# A Minibinder on the Exposed Strand of a PB1 Domain

## The starting design and how it sat

The target was a PB1 domain-containing protein from Percomorphaceae, a large group of bony fishes. PB1 domains are small modules that commonly pair with other proteins through charged surfaces.

Target sequence: MHTAGMLASNGSIMDLDSELVKIKAHYRGDMLIADLAATVNFVELREEVRKMCSVAKQQPITLKWIDDEGDPCTISSQMELEEAFRIYNRTKRSGLLLHVFPSIPERPGMPCPGEDSE

The binder was a 94-residue minibinder with one short strand and several helices.

Starting design: SPSSSRRYVVYNIRVYVLMAANEMIEDAKRQGSSRRRLVRDLERLKYKVENGRGSKIEILEELIRIMRDNGLTEYAEVVENLEDMLIYLRYLQQ

A model of the two together, with the target as the first chain:
């Protein structure tokens, strides 16, 4: 039953789309495209994107996904990733669009969530 | 973690424009002379890009304009990628 892939009448193994998600990452003026497991979690996604972009393991990155209106939204947690996937899955786009930035390390001394503490 | 070999494609934006233009030219030549304007416009863009002329934004906008002016509808994913690249580059300018 689990013979990998089957050829579609169009001659492609693209029939496995339900098990894969295409990630389109833009970094430093380039586009990088990869297929990842649709079950990828946030930590895995961040590490795969880091590898795609050849960013040093100790260099933090900030991920922003671009919604269907073109607005950047930060992905910094599993919950935010799940929201991005939910919206993405109801659109007709060909992949999840990410903008990738090297970021200042968040510790120590960086402001924390909540942002209402001043 | 599954040791799937790295299954990704990396495109420099200029390379992507050249690859897309080449594909469209080859497709257009198979369709015959009804696409002569498209081929000319694409070959002029290729020449510009190959010689390092035009910013990334300018060459993306030019390719989109050529595709729109010639009614290319069969390349929806290419248009999507070009527009996504423009959004990204314009965001970087802010």
């Amino acid at each position: 039953m689990h013979t990998a892939g089957m050829l579609a009448s169009n001659g492609s193994i693209m029939d496995l789309d339900s098990e894969l998600v295409k990630i389109k990452a833009h970094y430093r003026g380039d586009m990088l495209i990869a297929d990842l497991a649709a079950t990828v979690n946030f930590v895995e996604l961040r590490e795969e994107v880091r590898k795609m972009c050849s960013v040093a393991k100790q260099q933090p990155i900030t991920l922003k996904w671009i919604d269907d209106e073109g607005d950047p939204c930060t992905i910094s947690s599993q919950m935010e990733l799940e929201e991005a996937f939910r919206i993405y899955n109801r659109t007709k786009r060909s992949g999840l669009l990410l903008h990738v930035f090297p970021s200042i390390p968040e510790r120590p001394g960086m402001p924390c969530p909540g942002e209402d503490s001043e | 973690s599954p040791s799937s070999s790295r299954r990704y494609v990396v495109y420099n934006i200029r390379v992507y424009v050249l690859m897309a233009a080449n594909e469209m030219i080859e497709d257009a030549k198979r369709q015959g002379s009804s696409r002569r304007r498209l081929v000319r416009d694409l070959e002029r863009l290729k020449y510009k890009v190959e010689n390092g002329r035009g910013s990334k934004i300018e060459i993306l906008e030019e390719l989109i304009r050529i595709m729109r002016d010639n009614g290319l509808t069969e390349y929806a994913e290419v248009v999507e990628n070009l527009e996504d690249m423009l959004i990204y580059l314009r965001y970087l300018q802010q």

Every structure and every binding effect described here was computed, not measured in a laboratory.

In the starting model, two parts of the binder carried most of the interface. The first was strand 1, which lay along a strand of the target. V9 and Y11, at the strand's end, made backbone hydrogen bonds with the target's I33 and M31, while Y8 and V10 rested on A34, M52 and L32.

The second was helix 4, which crossed a basic patch. Binder E77 formed a salt bridge with target K22, and E80 and D84 each formed one with target R93. N81 hydrogen-bonded to target K24. Further along, M85 lay against target H26 and M31, and Y88 reached the backbone of R28 and G29. From helix 3, binder K56 also hydrogen-bonded to the backbone of G29.

## The end of helix 4 and the paired strand

The first round tested Y91T, near the end of helix 4. Y91 hydrogen-bonded to target K64 and lay against P72 and F101. It was the Y91T variant whose binding was assessed, and that binding was predicted to be on par with the starting design's. The starting design therefore remained the current lead. T91 touched target H99 instead. The tyrosine's contacts were probably worth little overall, since a much smaller residue did about as well.

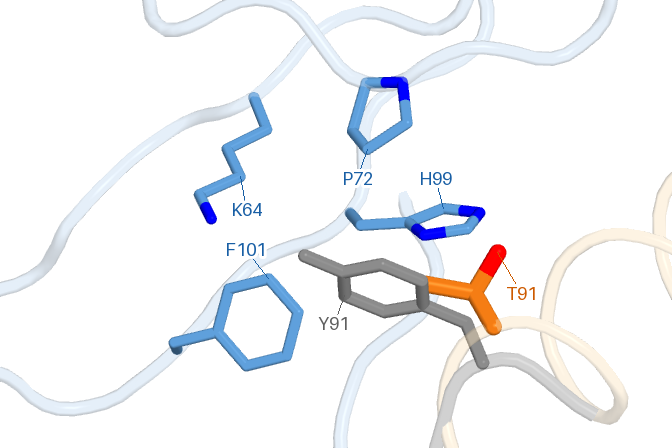
Close-up of Y91T, with the old side chain in gray, the new one in orange and target residues K64, P72, H99 and F101 in blue. Here and below, any dashes link polar atoms that lie close in one sampled model; the discussion ignores those that don't recur across predictions.

The next round placed a proline in the same helix with the mutation I87P. I87 had no lasting contact with the target. With I87P, the association of the binder with the target was predicted to deteriorate, and the mutation was dropped. The model gave no reliable placement for P87. Because the old side chain was not a contact, the likely cause lies within the binder: proline fits poorly inside a helix.

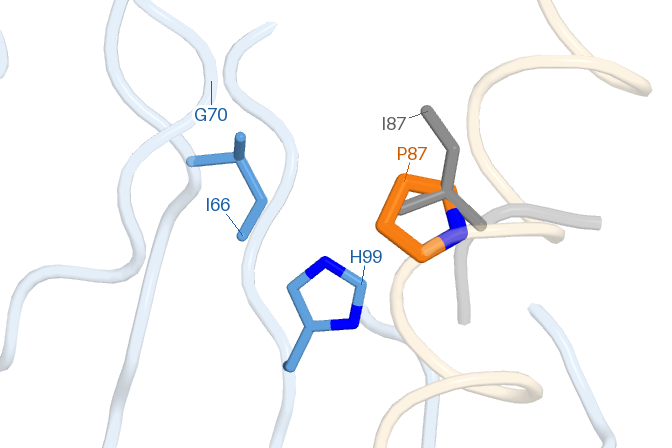
Close-up of I87P, with target residues I66, G70 and H99.

Attention then moved to strand 1 and the mutation V9T. V9 met target I33 through a backbone-to-backbone hydrogen bond. The binder bearing V9T was predicted to engage the target about as tightly as the current lead, which stayed unchanged. T9 kept only a light contact with I33. Valine and threonine are similar in size, which may be why the exchange cost so little.

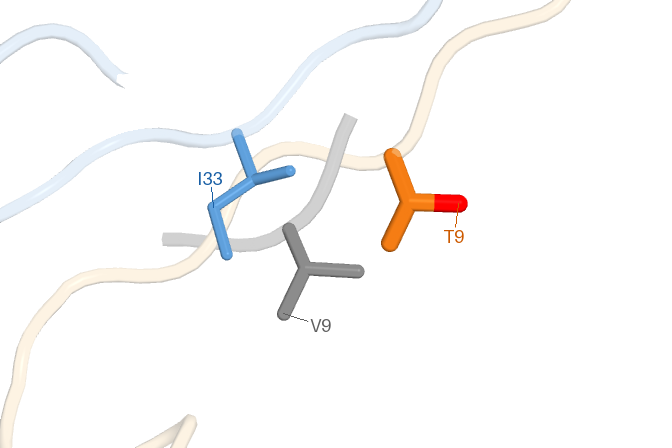
Close-up of V9T, with target residue I33.

## The polar face of helix 4, with helix 3 alongside

Two mutations were made together in the following round, N81M and Y91W. N81 hydrogen-bonded to target K24 and lay against M31, while Y91 had the contacts with K64, P72 and F101 already described. With both in place, predicted binding fell, and neither was kept. Neither new side chain settled into a dependable position. Methionine cannot replace asparagine's hydrogen bond to K24, which may have contributed, but the pair does not show which mutation did the harm.

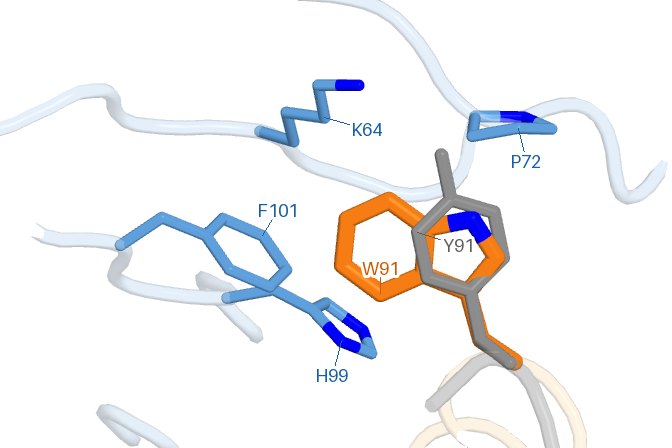
Close-up of Y91W, with target residues K64, P72, H99 and F101.

The next round changed position 81 alone, with N81I. The residue being replaced was the same asparagine, with its hydrogen bond to target K24 and its contact with M31. It was the N81I variant whose binding was assessed, and that binding was predicted to be weaker than the current lead's. The mutation was not carried forward. I81 had no well-defined placement. A greasy side chain cannot hydrogen-bond to a lysine, so the loss of polarity is a reasonable explanation.

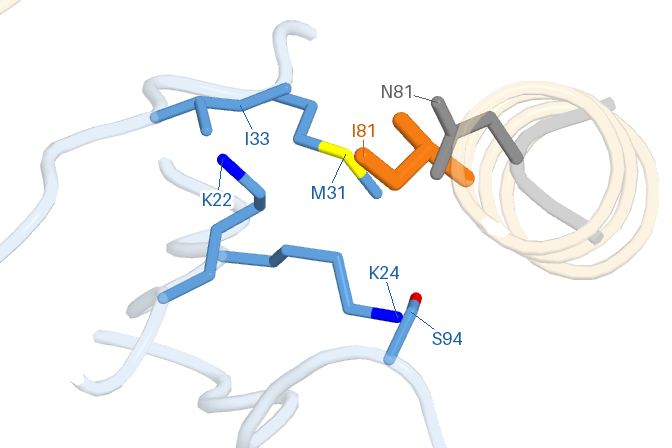
Close-up of N81I, with target residues K22, K24, M31, I33 and S94.

K56D and D84Q were then tried together. K56, on helix 3, hydrogen-bonded to the backbone of target G29. D84, on helix 4, formed a salt bridge with target R93 and lay against L97. With the two mutations, the association with the target was predicted to deteriorate, and the current lead stood. Neither D56 nor Q84 was placed with confidence. Glutamine carries no charge to offer R93, which may be part of the answer, but the two effects cannot be separated.

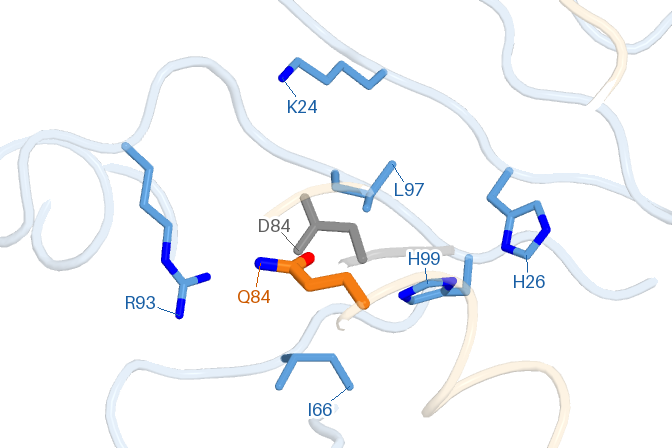
Close-up of D84Q, with target residues K24, H26, I66, R93, L97 and H99.

## Helix 4 beside G29

One turn further along helix 4, the mutation was M85Y. M85 rested on target H26 and M31, a purely nonpolar contribution. The binder bearing M85Y was predicted to engage the target more tightly than the current lead did, and it became the new lead. Y85 lay against H26 and G29 and hydrogen-bonded to the backbone of G29. Tyrosine probably suits this spot because it combines a broad aromatic ring with a polar hydroxyl, so it can do both jobs.

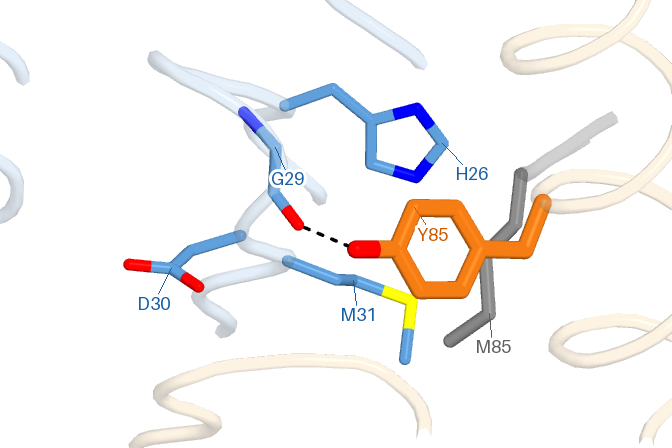
Close-up of M85Y, with target residues H26, G29, D30 and M31.

## The loops of the binder

With Y85 in place, the next mutation was Y11N, in the loop that follows strand 1. In this lead, Y11 made only slight contact with target D30. With Y11N, predicted binding fell by a large margin, and Y11 was retained. N11 had no trustworthy placement. So small a contact does not account for so large a loss, and the cause remains open.

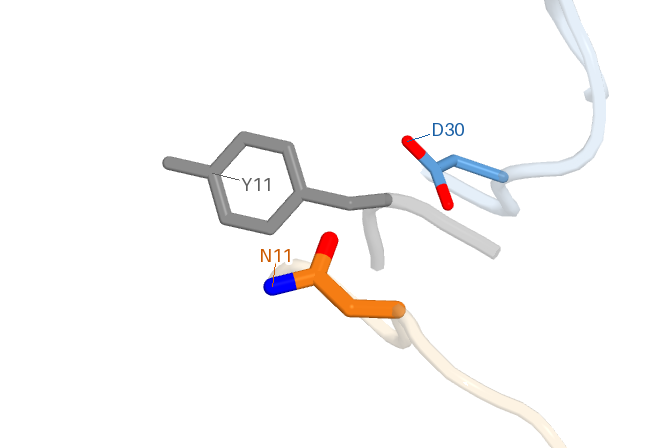
Close-up of Y11N, with target residue D30.

The neighboring position was tested next, with N12F. N12 also grazed target D30. It was the N12F variant whose binding was assessed, and that binding was predicted to be weaker than the current lead's, so N12 stayed. F12 could not be placed reliably. A large nonpolar ring has little to offer an acidic residue, which may explain the drop.

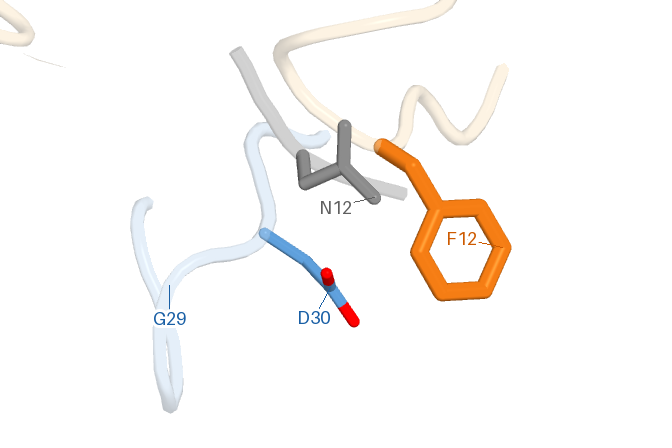
Close-up of N12F, with target residues G29 and D30.

The mutation G71N lay in another loop, one that had no lasting contact with the target. With it, the association of the binder with the target was predicted to deteriorate greatly, and G71 was kept. N71 had no secure placement either. Target contacts offer no explanation. Glycine can adopt backbone shapes that other residues find difficult, so a disturbed loop is possible.

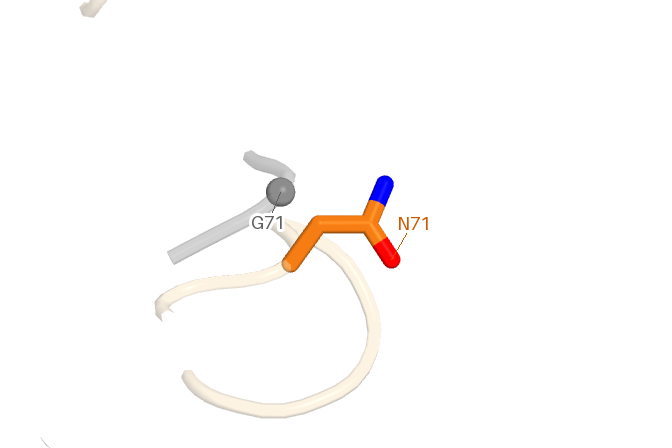
Close-up of G71N, with no target residue near enough to be drawn.

## The N-terminal loop and the core of helix 4

S4A and N81D were introduced together. S4, near the start of the chain, had no lasting contact with the target. N81 still had its hydrogen bond to target K24 and its contact with M31. The binder bearing both was predicted to engage the target more tightly than the current lead did, and both mutations were carried forward. D81 formed salt bridges with K22 and K24 and touched K24 and I33, whereas A4 made no steady contact. The binder also shifted, and Y88 lost its contact with H99. A negative charge facing two lysines is the likelier source of the gain, although S4A was never tested alone.

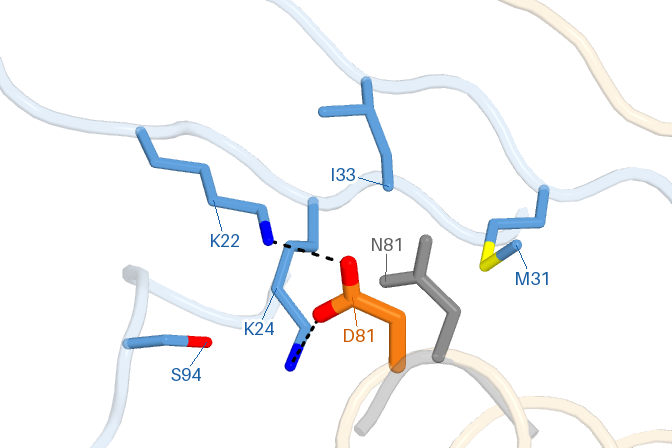
Close-up of N81D, with target residues K22, K24, M31, I33 and S94.

Right beside D81, the next mutation was L82V. L82 had only marginal contact with target M31. With L82V in place, predicted binding fell sharply, and the leucine remained. V82 had no steady contact, and the binder shifted: Y85 gained a contact with H26, while D81 lost its contact with I33. Valine is smaller than leucine and may fill its surroundings less well, but these modest changes do not explain the size of the drop.

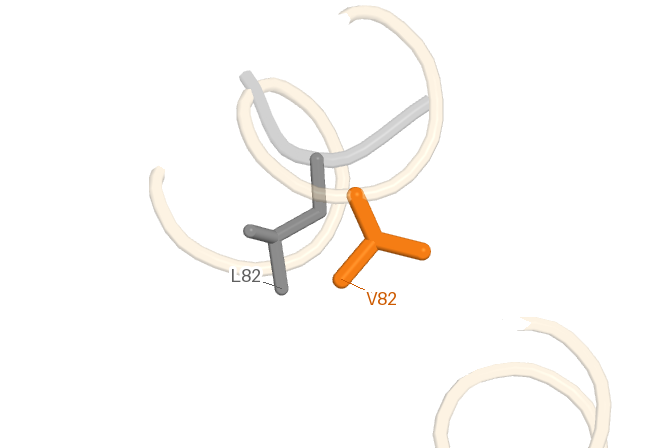
Close-up of L82V, with the old binder laid onto the new pose and no target residue near enough to be drawn.

## Strand 1, its loop and helix 1

Y8F and E23D were made together. Y8, on strand 1, lay against target I33 and shared a backbone hydrogen bond with it. E23, on helix 1, hydrogen-bonded to the backbone of target M6. It was this double variant whose binding was assessed, and that binding was predicted to be far weaker than the current lead's. Neither mutation was kept. F8 preserved the backbone pairing and touched M31 as well as I33, but D23 had no steady contact. The binder shifted, Y88 regained H99, and E80 lost a salt bridge with K24. Aspartate is shorter than glutamate and may not reach M6, though the pairing leaves the blame undivided.

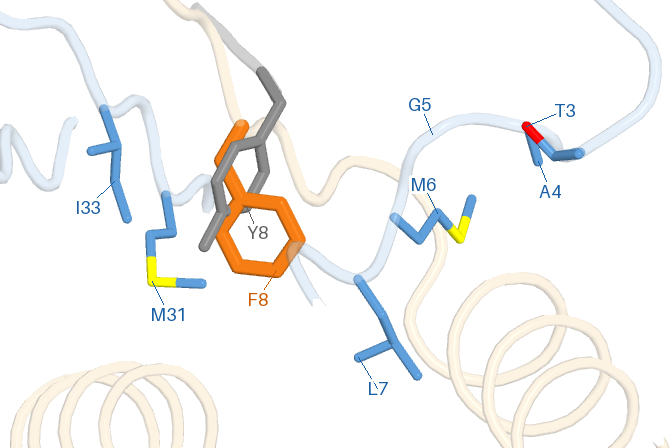
Close-up of Y8F, with target residues T3, A4, G5, M6, L7, M31 and I33.

Y11N was then made in the current lead, which now carried S4A, N81D and M85Y. Here Y11 lay against target D30. With Y11N, the association of the binder with the target was predicted to improve greatly, and the mutation was adopted. N11 also rested on D30. The binder shifted as a whole: Y8 met A8, Y16 hydrogen-bonded to the backbone of M6, and M19 reached M6. The gain may come from these new contacts more than from N11 itself. Why the same mutation fared so differently in the earlier background is not clear.

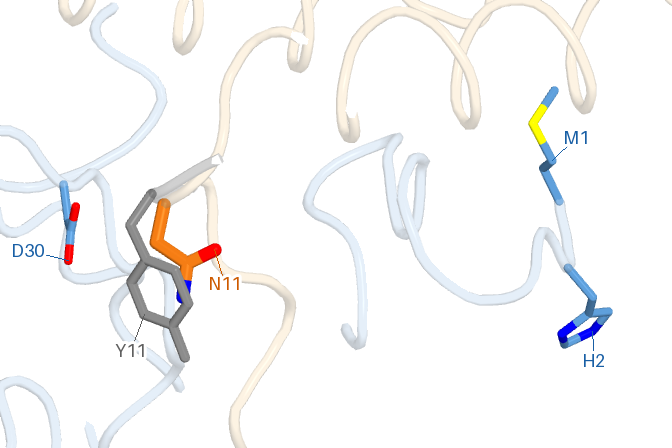
Close-up of Y11N, with target residues M1, H2 and D30.

In this new background, N12F was tested next. N12 no longer had a lasting contact with the target. The binder bearing N12F was predicted to engage the target far less tightly than the current lead did, and N12 was retained. F12 was not placed with confidence. With no contact to lose, the target side gives no direct reason; an exposed greasy ring may simply be unfavorable here.

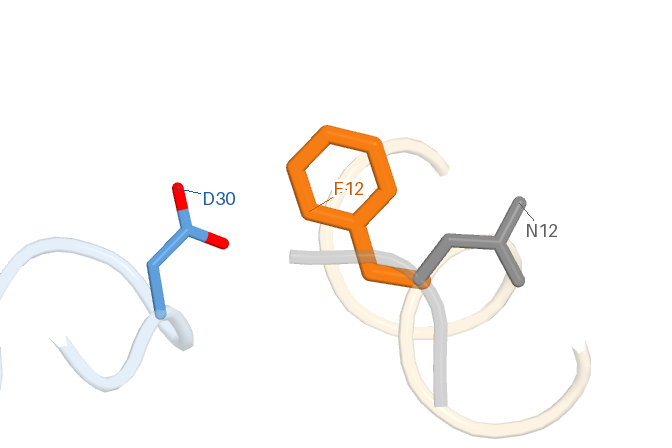
Close-up of N12F, with the variant laid onto the earlier design's pose and target residue D30 drawn.

N12F was also combined with Y91S. In the current lead, neither N12 nor Y91 had a steady contact with the target. With both mutations in place, predicted binding fell by a large margin, and the lead was unchanged. Neither F12 nor S91 had a firm placement. The result resembles that of N12F alone, so the phenylalanine may account for much of it, but the share due to Y91S is unknown.

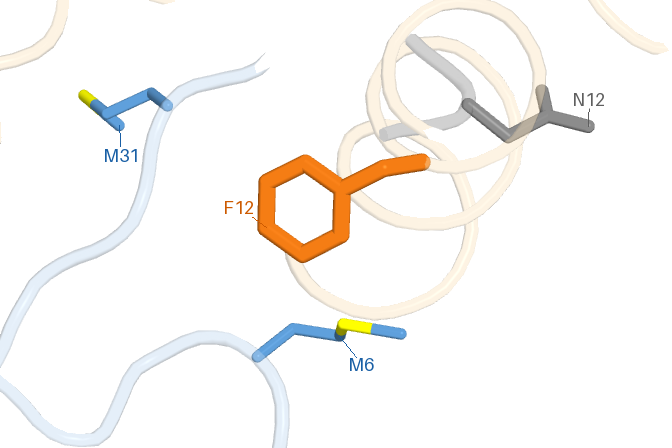
Close-up of N12F, with the variant laid onto the earlier design's pose and target residues M6 and M31 drawn.

On helix 1, the mutation M19E replaced a methionine that lay against target M6. It was the M19E variant whose binding was assessed, and that binding was predicted to be on par with the current lead's. M19 therefore stayed. E19 touched M6 too, and that shared contact may be why the change in polarity made little difference.

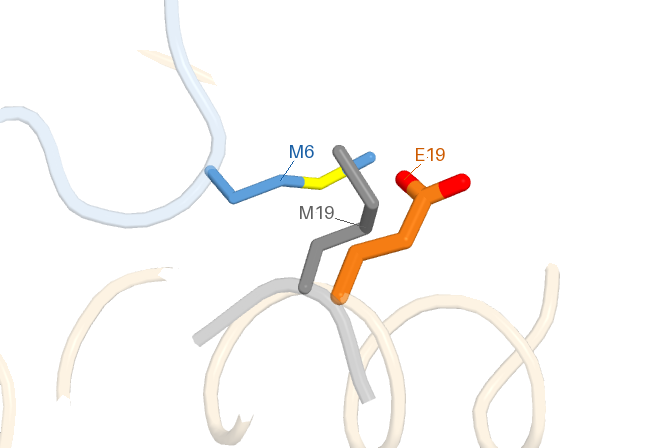
Close-up of M19E, with target residue M6.

## The final design and what this target wants

The best design overall was the lead that carried S4A, Y11N, N81D and M85Y. It was predicted to bind far better than the starting design, and its interface was modelled with confidence.

Final design: SPSASRRYVVNNIRVYVLMAANEMIEDAKRQGSSRRRLVRDLERLKYKVENGRGSKIEILEELIRIMRDNGLTEYAEVVEDLEDYLIYLRYLQQ

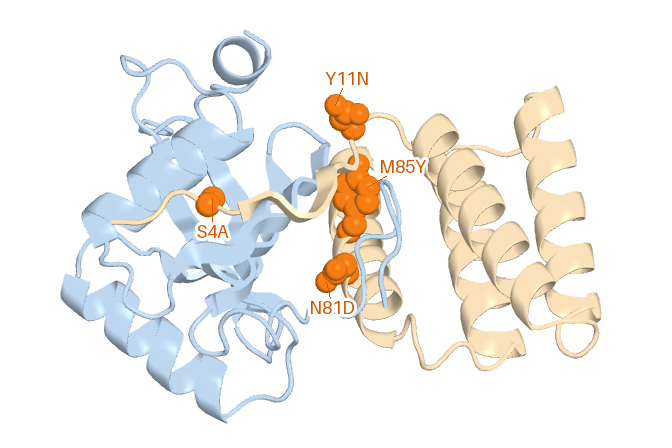
The whole final complex, with the target in pale blue, the binder in pale orange and the side chains that differ from the start shown as orange spheres.

The predictions favor a binder that satisfies three regions of this target. The first is the exposed strand around M31, I33 and D35, which wants a partner strand. In the final model, binder S5, R7, Y8 and V10 paired with it through their backbones. Side chains there may have some freedom, since V9T cost nothing noticeable.

The second region is the basic patch of K22, K24 and R93, which favors acidic side chains. E77, E80, D81 and D84 supplied them. Position 81 gives the clearest evidence: isoleucine was worse, methionine was worse alongside Y91W, and aspartate was better alongside S4A. At position 84 the case for a charge is weaker, because D84Q was tested only with K56D. Beside this patch, position 85 favored tyrosine, which could both cover G29 and hydrogen-bond to its backbone.

The third region is the loop around M6 and L7, which helix 1 approached with Y16, M19, A20, E23 and M24. Position 19 accepted either methionine or glutamate, while E23 is better left alone until E23D is tested without Y8F.

The predictions also advise against proline at position 87, asparagine at 71, valine at 82 and phenylalanine at 12, although the first three residues replaced had little or no contact with the target. Position 11 calls for the most caution. Asparagine there was much worse in one background and much better in another, so it is best judged within the design that will carry it.